# An antibody against a DksA/TraR zinc finger protein

The target was a zinc finger DksA/TraR C4-type domain-containing protein from candidate-phyla bacteria: MNTKQYQQALEDEQHIVVAELRTLGVENPENPGDWITTSSGVNEADENVVADRTEDWAARRATLALLETRYKNIIRALNKIEAGTYGTCEICNNAIETARLDANPAARTCKTHLEAEGELEN

The starting binder was an antibody Fv: VH: EVKLEESGGGLVQPGGSMKLSCAASGFTFKFYEMDWVRQSPEKGLEWVAEITAKYNSYATNYAESVKGRFTISRDDSRSVVYLQMNNLKPEDTGIYYCTGYYYYYWGQGTTLTVSS VL: DIVLTQSPASLAVSLGQRATISCRASESVSANGINRLNWFQQKAGQPPKFLIYAASNLLSGVPARFSGSGSGTDFSLIIHPVEEDDTAVYFCQQVFKKPITFGGGTKLEIK

Structure prediction before any mutation:
């Protein structure tokens, strides 16, 4: 399989995702791809400010989780390209459909196992 | 096991040039930013330069004190990062560390001495 | 450039006691509740070792007696109880904006 097109698409998306993640959190240097946001900013005396920050943190945490999963899937796909194993379904080991890889180069599963992809460990 | 190994340090006269190398293994080098950090008794730890990976178009950044004199580069096929240092000054003297994986991994350092 | 000022420059602490190392930034290294301030330990003849990221998150293998706190411009590294193995120089580092800068270091000795 010629993976140059997919590698470029993954790298382009990585650029965007990393930029977003850096505004929302800090990457764990021990385990790249694990990002955290802190719920504790500064000690604020104004309870209204603290309440707003709590809701804001919950929204950031939800967005961070989605982007973190995307980032990990991008890095996983890039590692598979490096290792020569790209394009194999993680559930059944069959080839992932070319149309699926064209639409989502970070796909982990074939079309048959699409619904199960969200259950895979990061 | 991740390993970063610097080489190329030594004694050089002011105005001279030197090229440092850092060989990396044990991680997928080509995906990660790499940095040079130097250490001297006078200035402590001082960030020198960074080079990003392909996803960020290999963008580089330099400390102001070395801008125009130093060039960071990388060879992803050989997993090596370089630091070309020109017009060296006595204040460039120190131990030069290669660091990667967002400062998690450090080499043992290579010593540069700029002295007449 | 963001200047990081550590205090004290040198600290002697008895075994089992508390060591507190301060790092003050010339401008905030925090935004959106994220503290972009790290701590490193350096023993003689060795490169720096990463201890704490984002002010308070310990890396694996770092003993629980290390802790970090602070936000904005004021940060602390606390070692309690201090052990013989903690003899080292400790550095803070900001990764908030370029150029990346380090504190001047705090030498910890066990008396």
């Amino acid at each position: 399989m010629n993976t140059k097109q997919y590698q470029q698409a993954l790298e382009d998306e990585q650029h965007i995702v990393v930029a977003e993640l850096r505004t929302l959190g800090v990457e764990n240097p021990e385990n790249p791809g694990d990002w955290i946001t802190t719920s504790s900013g500064v000690n604020e005396a104004d309870e209204n400010v603290v309440a707003d920050r709590t809701e804001d943190w919950a929204a950031r945490r939800a967005t961070l989780a989605l982007l973190e999963t995307r980032y990990k899937n991008i890095i996983r796909a890039l590692n598979k390209i490096e290792a020569g194993t790209y394009g194999t379904c993680e559930i059944c080991n069959n080839a992932i459909e070319t149309a699926r890889l064209d639409a989502n180069p970070a796909a982990r599963t074939c079309k048959t196992h699409l619904e199960a992809e969200g259950e895979l460990e990061n | 096991e991740v390993k970063l190994e610097e080489s190329g340090g030594g004694l050089v006269q002011p105005g001279g040039s030197m090229k440092l190398s850092c060989a990396a293994s044990g991680f997928t080098f080509k995906f990660y930013e790499m940095d040079w950090v130097r250490q001297s008794p006078e200035k402590g730890l001082e960030w020198v330069a960074e080079i990003t990976a392909k996803y960020n178009s290999y963008a580089t950044n330099y400390a102001e004190s070395v801008k125009g004199r130093f060039t960071i580069s990388r060879d992803d096929s050989r997993s090596v990062v370089y630091l070309q240092m020109n017009n060296l000054k006595p204040e460039d003297t120190g131990i030069y560390y290669c660091t990667g994986y967002y400062y998690y991994y450090w080499g043992q350092g290579t010593t540069l001495t700029v002295s007449s | 450039d963001i200047v990081l000022t550590q205090s004290p420059a040198s600290l002697a602490v008895s075994l089992g006691q508390r060591a507190t190392i301060s790092c003050r930034a010339s401008e905030s290294v925090s935004a959106n509740g994220i503290n972009r301030l790290n701590w490193f330990q350096q023993k003689a003849g060795q490169p720096p070792k990463f201890l704490i990221y984002a002010a308070s998150n310990l890396l694996s293998g770092v003993p629980a007696r290390f802790s970090g706190s602070g936000s904005g411009t004021d940060f602390s590294l606390i070692i309690h109880p201090v052990e013989e193995d903690d003899t080292a120089v400790y550095f803070c580092q900001q990764v908030f904006k370029k150029p990346i800068t380090f504190g001047g270091g705090t030498k910890l000795e066990i008396k």

The site combined helices and a loop. Heavy CDR-H1 and CDR-H2 met the helices around target H15 and N79, while heavy CDR-H3 and the light chain gathered around the target loop from G25 to T38. Numbering ran sequentially along each chain, without an antibody scheme. All structures and binding effects came from computation, not measurement.

## Light I34R and R36K

The first mutant, light I34R with R36K, underperformed in silico against the starting design, our initial reference. Light I34 had rested against target L24, G25 and V26, while light R36 hydrogen-bonded to the target backbone at R22 and G25. No reliable pose emerged, but a charge may have suited the nonpolar patch poorly.

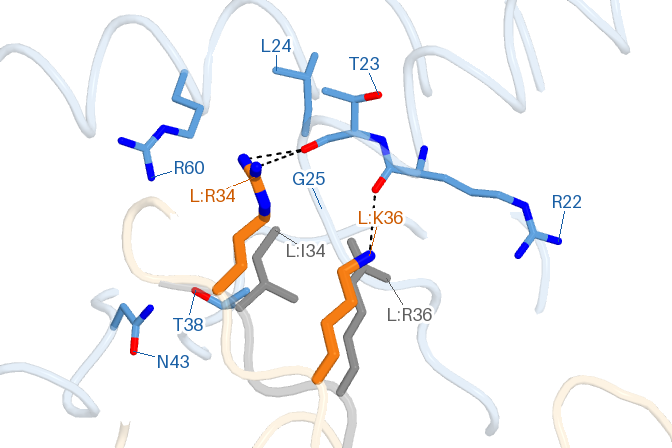
Light I34R and R36K near target R22, L24 and G25, with old side chains gray, new ones orange and target residues blue. The close-ups each come from a single predicted structure, whose polar contacts are dashed; a bond that most other predictions lack is treated as absent in the text.

## Heavy Y104N and light R36Y

Heavy Y104N with light R36Y reduced predicted binding. Heavy Y104 had covered target P29 and E30 and hydrogen-bonded to the latter. The mutant could not be placed confidently, so losing either that ring or the arginine's backbone bonds might have been responsible.

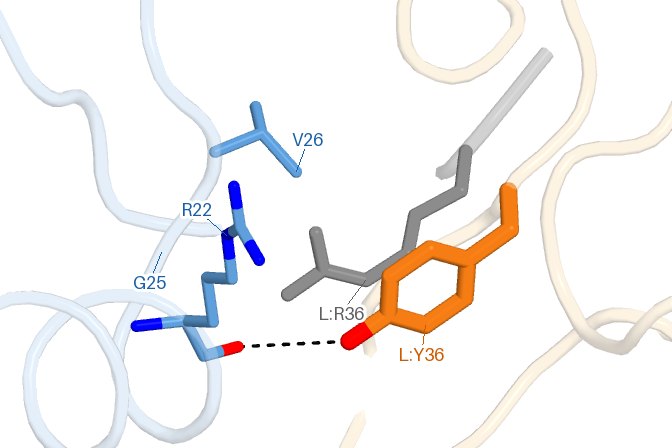
Light R36Y beside target R22, G25 and V26.

## Heavy Y55K and light N32L

Heavy Y55K with light N32L came out behind in the prediction. The tyrosine had lain along target Q14, H15 and V18, and the asparagine against target R60. The new pose was uncertain, though lysine plausibly made a poor substitute for a broad ring on a helix.

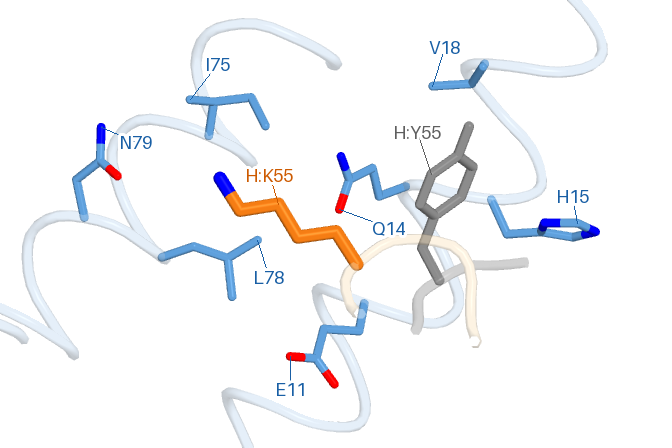
Heavy Y55K near target Q14, H15 and V18.

## Heavy K30R and Y101L

Heavy K30R with Y101L improved predicted binding and became the reference. Arginine kept lysine's salt bridge to target E82, packed against that residue and added a hydrogen bond to target N79, as its branched, donor-rich tip allows. Leucine preserved tyrosine's contact with target P32. This mutant could not separate their contributions.

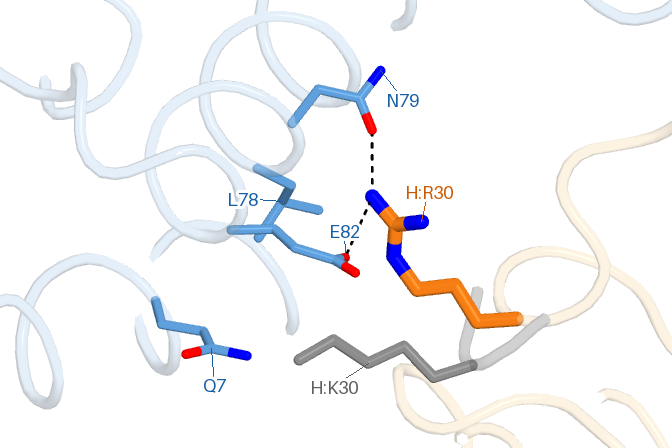
Heavy K30R beside target N79 and E82.

## Heavy Y32N and Y104T

Heavy Y32N with Y104T gave a predicted loss. Asparagine gave up the packing on target P32, and threonine reached target P29 but no longer E30. Both replacements were probably too short to cover the loop.

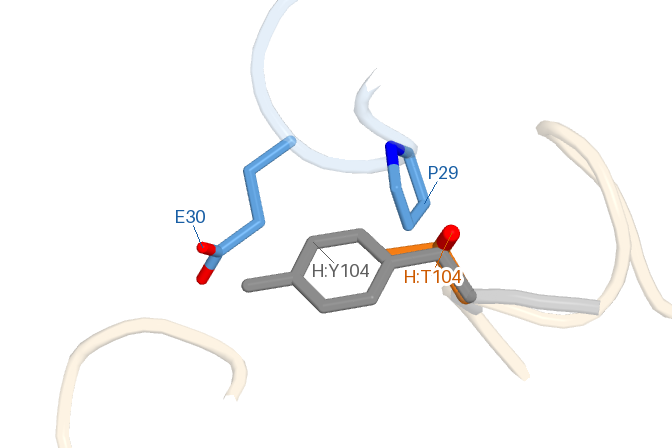
Heavy Y104T with target P29 and E30.

## Heavy F31W

Heavy F31W alone made a poorer predicted binder. Phenylalanine had nestled against target I75, L78 and N79, whereas tryptophan only grazed I75 and N79. The larger ring apparently fitted this helical surface less well.

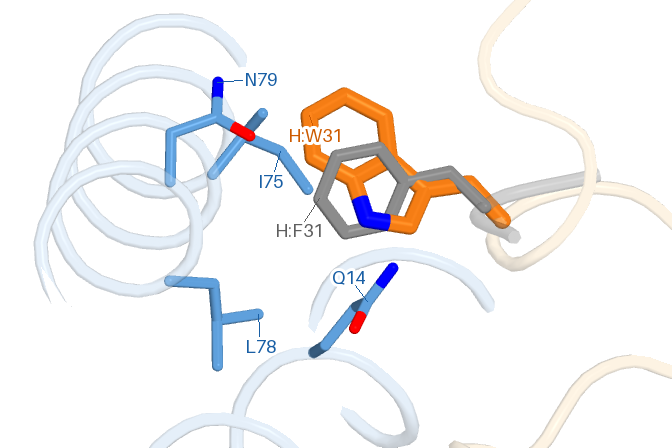
Heavy F31W near target I75, L78 and N79.

## Heavy R30H and light N57S

Heavy R30H with light N57S sharply reduced predicted binding and left no trustworthy pose. The arginine had engaged target N79 and E82, while the asparagine merely brushed target I36. Histidine, shorter and mostly neutral, was the likelier cause, although it was not tested alone.

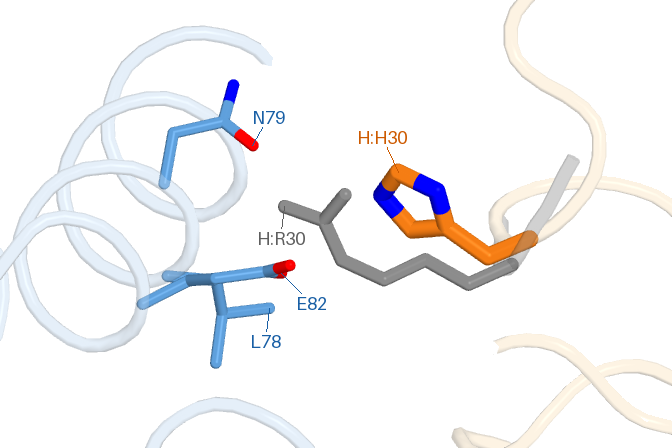
Heavy R30H, laid onto the earlier design's pose, near target N79 and E82.

## Light N57L

Light N57L outperformed the reference in silico and replaced it. This CDR-L2 position went from skimming target I36 to packing against target T38. Leucine may have offered a better partner for that threonine's methyl group.

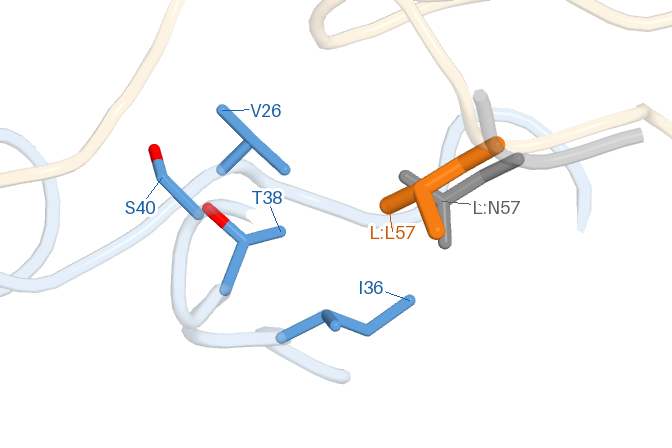
Light N57L near target V26, I36 and T38.

## Heavy R30K

The reversal, heavy R30K, came out behind in the prediction. Lysine formed a salt bridge with target E82, and heavy Y102 gained contact with target E27, but arginine's hydrogen bond to target N79 and packing on E82 disappeared. This single mutation suggested that arginine supplied more than charge.

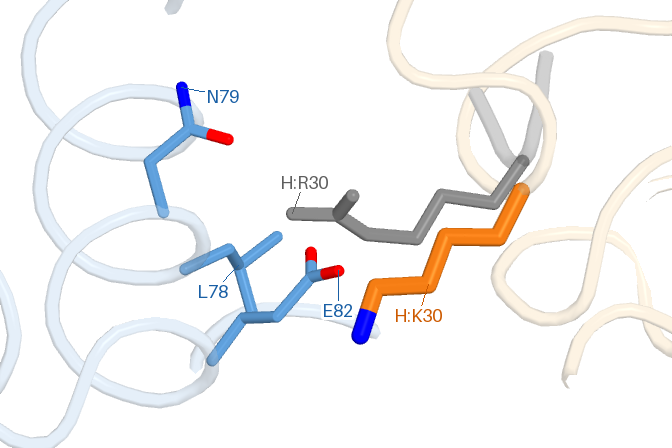
Heavy R30K beside target N79 and E82.

## Heavy E33D and N56S, light L37M

Heavy E33D and N56S with light L37M produced a predicted gain, and all were carried forward. Heavy E33 had by then lost its starting salt bridge to target R22, which aspartate only grazed. Serine traded a hydrogen bond to target H15 for a faint touch, and light position 37 had no stable contact either way. The contacts did not explain the gain.

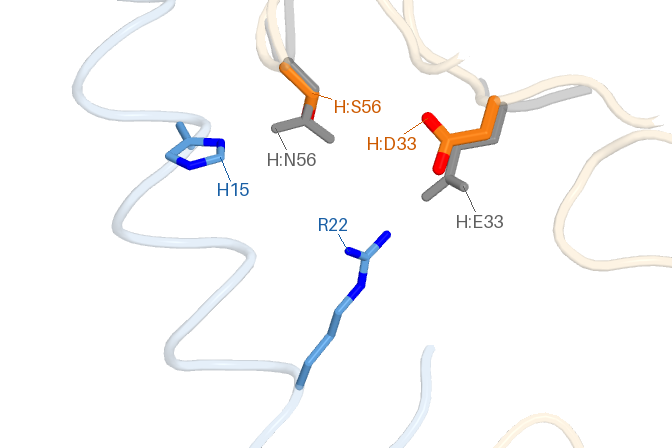
Heavy N56S and E33D with target H15 and R22.

## Heavy T28P and light I100P

Heavy T28P with light I100P was a better predicted binder and became the reference. Neither position steadily touched the target before or after, but heavy Y32 gained packing on target E27, and heavy Y102 a hydrogen bond to it. The prolines may have acted indirectly, by restricting the shapes of their loops.

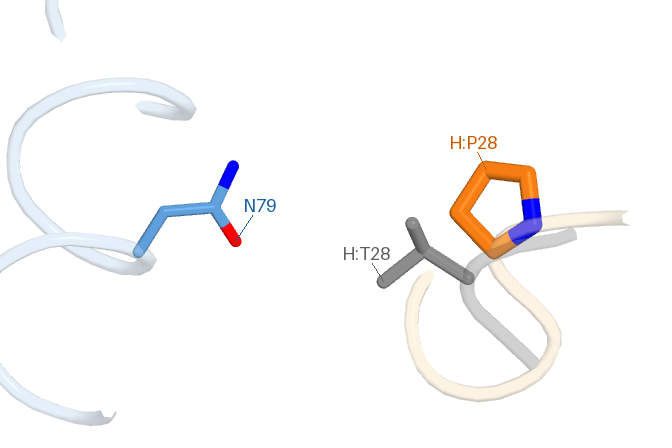
Heavy T28P with target N79.

## Heavy Y32G and Y102K, light A54G

Heavy Y32G and Y102K with light A54G brought a large predicted loss. Both tyrosines had hydrogen-bonded to and packed against target E27, heavy Y102 had also bonded to target R22, and the alanine had touched target V26. No dependable pose remained, but the glycines presumably removed packing and loosened their loops.

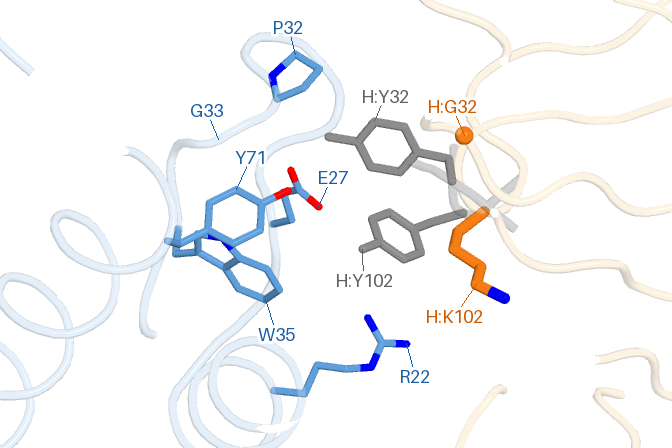
Heavy Y102K and Y32G, laid onto the earlier design's pose, near target R22, E27 and P32.

## Heavy F31R and L101N, light L57F

Heavy F31R and L101N with light L57F underperformed in silico. Arginine exchanged helix packing for a hydrogen bond to target N79 and a salt bridge to E82. Asparagine exchanged packing on target P29 and P32 for a bond to the P29 backbone. Phenylalanine leaned on target I36, which leucine by then only brushed. Meanwhile, heavy R30 lost its bond to target N79, and heavy Y32 let go of target E27. The new polar contacts apparently did not repay these losses.

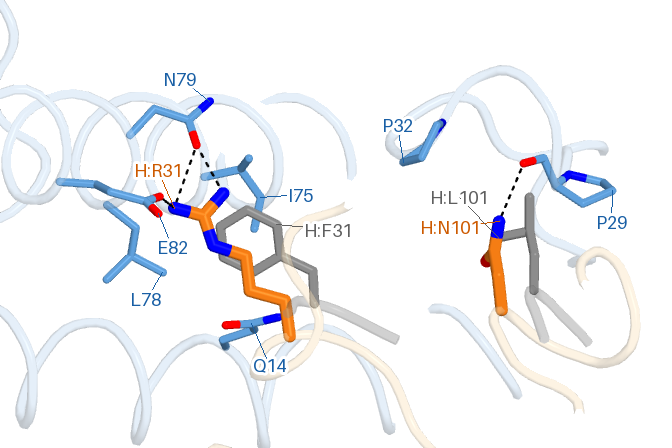
Heavy F31R and L101N with target P29, P32, N79 and E82.

## Heavy T52A and light K97Q

Heavy T52A with light K97Q left predicted binding essentially unchanged, and the reference stayed. That fitted the structure, since neither position made a lasting target contact before or after.

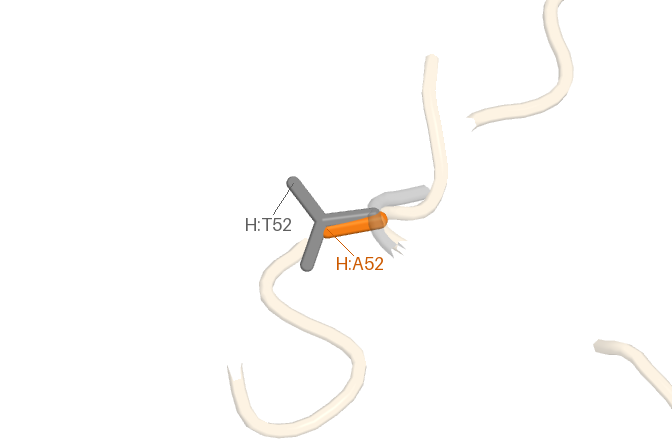
Heavy T52A, with no target residue close enough to draw.

## Light R36D and Y53P

Light R36D with Y53P fell far behind in the prediction. Arginine's bonds to the target backbone at R22 and G25 vanished, as did the framework tyrosine's packing on target V26 and P29. Light A54 also lost target V26. A charged aspartate cannot donate hydrogen bonds to backbone carbonyls, and proline may have distorted the approach to CDR-L2.

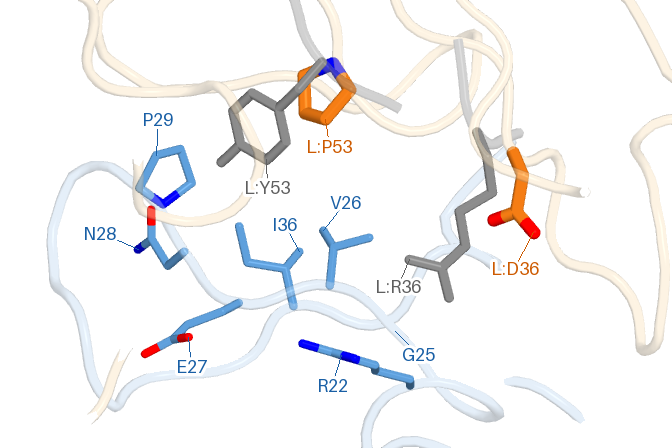
Light Y53P and R36D near target R22, G25, V26 and P29.

## Heavy Y104V, light N32L and L59Q

Heavy Y104V with light N32L and L59Q greatly reduced predicted binding. Heavy Y104 and light L59 had both covered target E30, but their replacements packed only on target P29. Light L32 kept its backbone bond to target R60 but swapped a hydrogen bond to the target T23 backbone for packing. Heavy Y32 also lost target P32, and heavy Y102 lost target E27, suggesting a wider loosening around the loop.

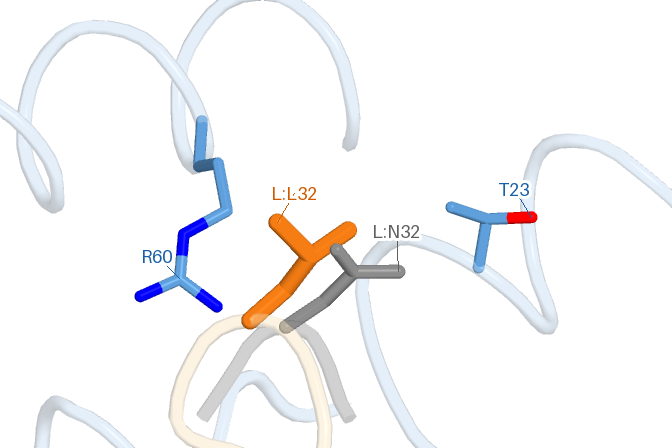
Light N32L with target T23 and R60.

## The final design

The best design carried heavy T28P, K30R, E33D, N56S and Y101L, with light L37M, N57L and I100P. It was a far better predicted binder than the start, with a confidently modelled interface.

Its sequence was: VH: EVKLEESGGGLVQPGGSMKLSCAASGFPFRFYDMDWVRQSPEKGLEWVAEITAKYSSYATNYAESVKGRFTISRDDSRSVVYLQMNNLKPEDTGIYYCTGLYYYYWGQGTTLTVSS VL: DIVLTQSPASLAVSLGQRATISCRASESVSANGINRMNWFQQKAGQPPKFLIYAASLLLSGVPARFSGSGSGTDFSLIIHPVEEDDTAVYFCQQVFKKPPTFGGGTKLEIK

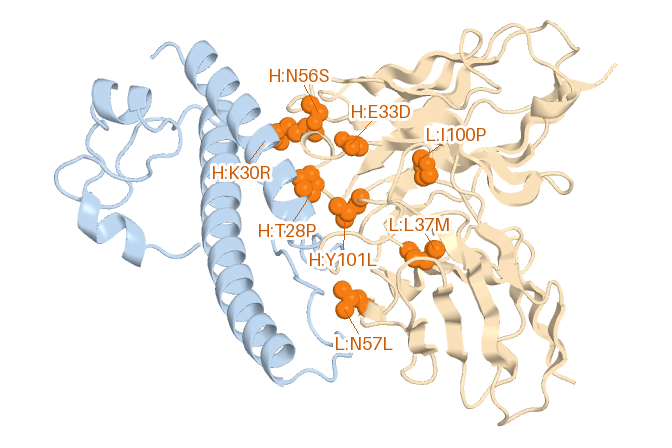
The whole final complex, with the target pale blue, the binder pale orange and side chains that differ from the start as orange spheres.

## What this target wanted

On the helices, single mutations showed that the predictions favored arginine over lysine at heavy 30, spanning target N79 and E82, and phenylalanine over tryptophan at heavy 31. Heavy Y55 supplied a ring against target H15 and V18, beside an untested salt bridge from heavy K54 to target E11.

Around the loop, the predictions favored keeping tyrosines at heavy 32, 102 and 104 and light 53; nonpolar side chains at heavy 101 and light 34, 54 and 59; and light N32 and R36 as hydrogen-bond donors to the target backbone. That evidence came from combined mutations, so individual shares remained uncertain. Leucine at light 57 was favored on its own, although its packing later faded.

The predictions generally disfavored shrinking the contacting rings, replacing light R36 or trading nonpolar packing for polar contacts. Positions without steady target contacts left more room for change.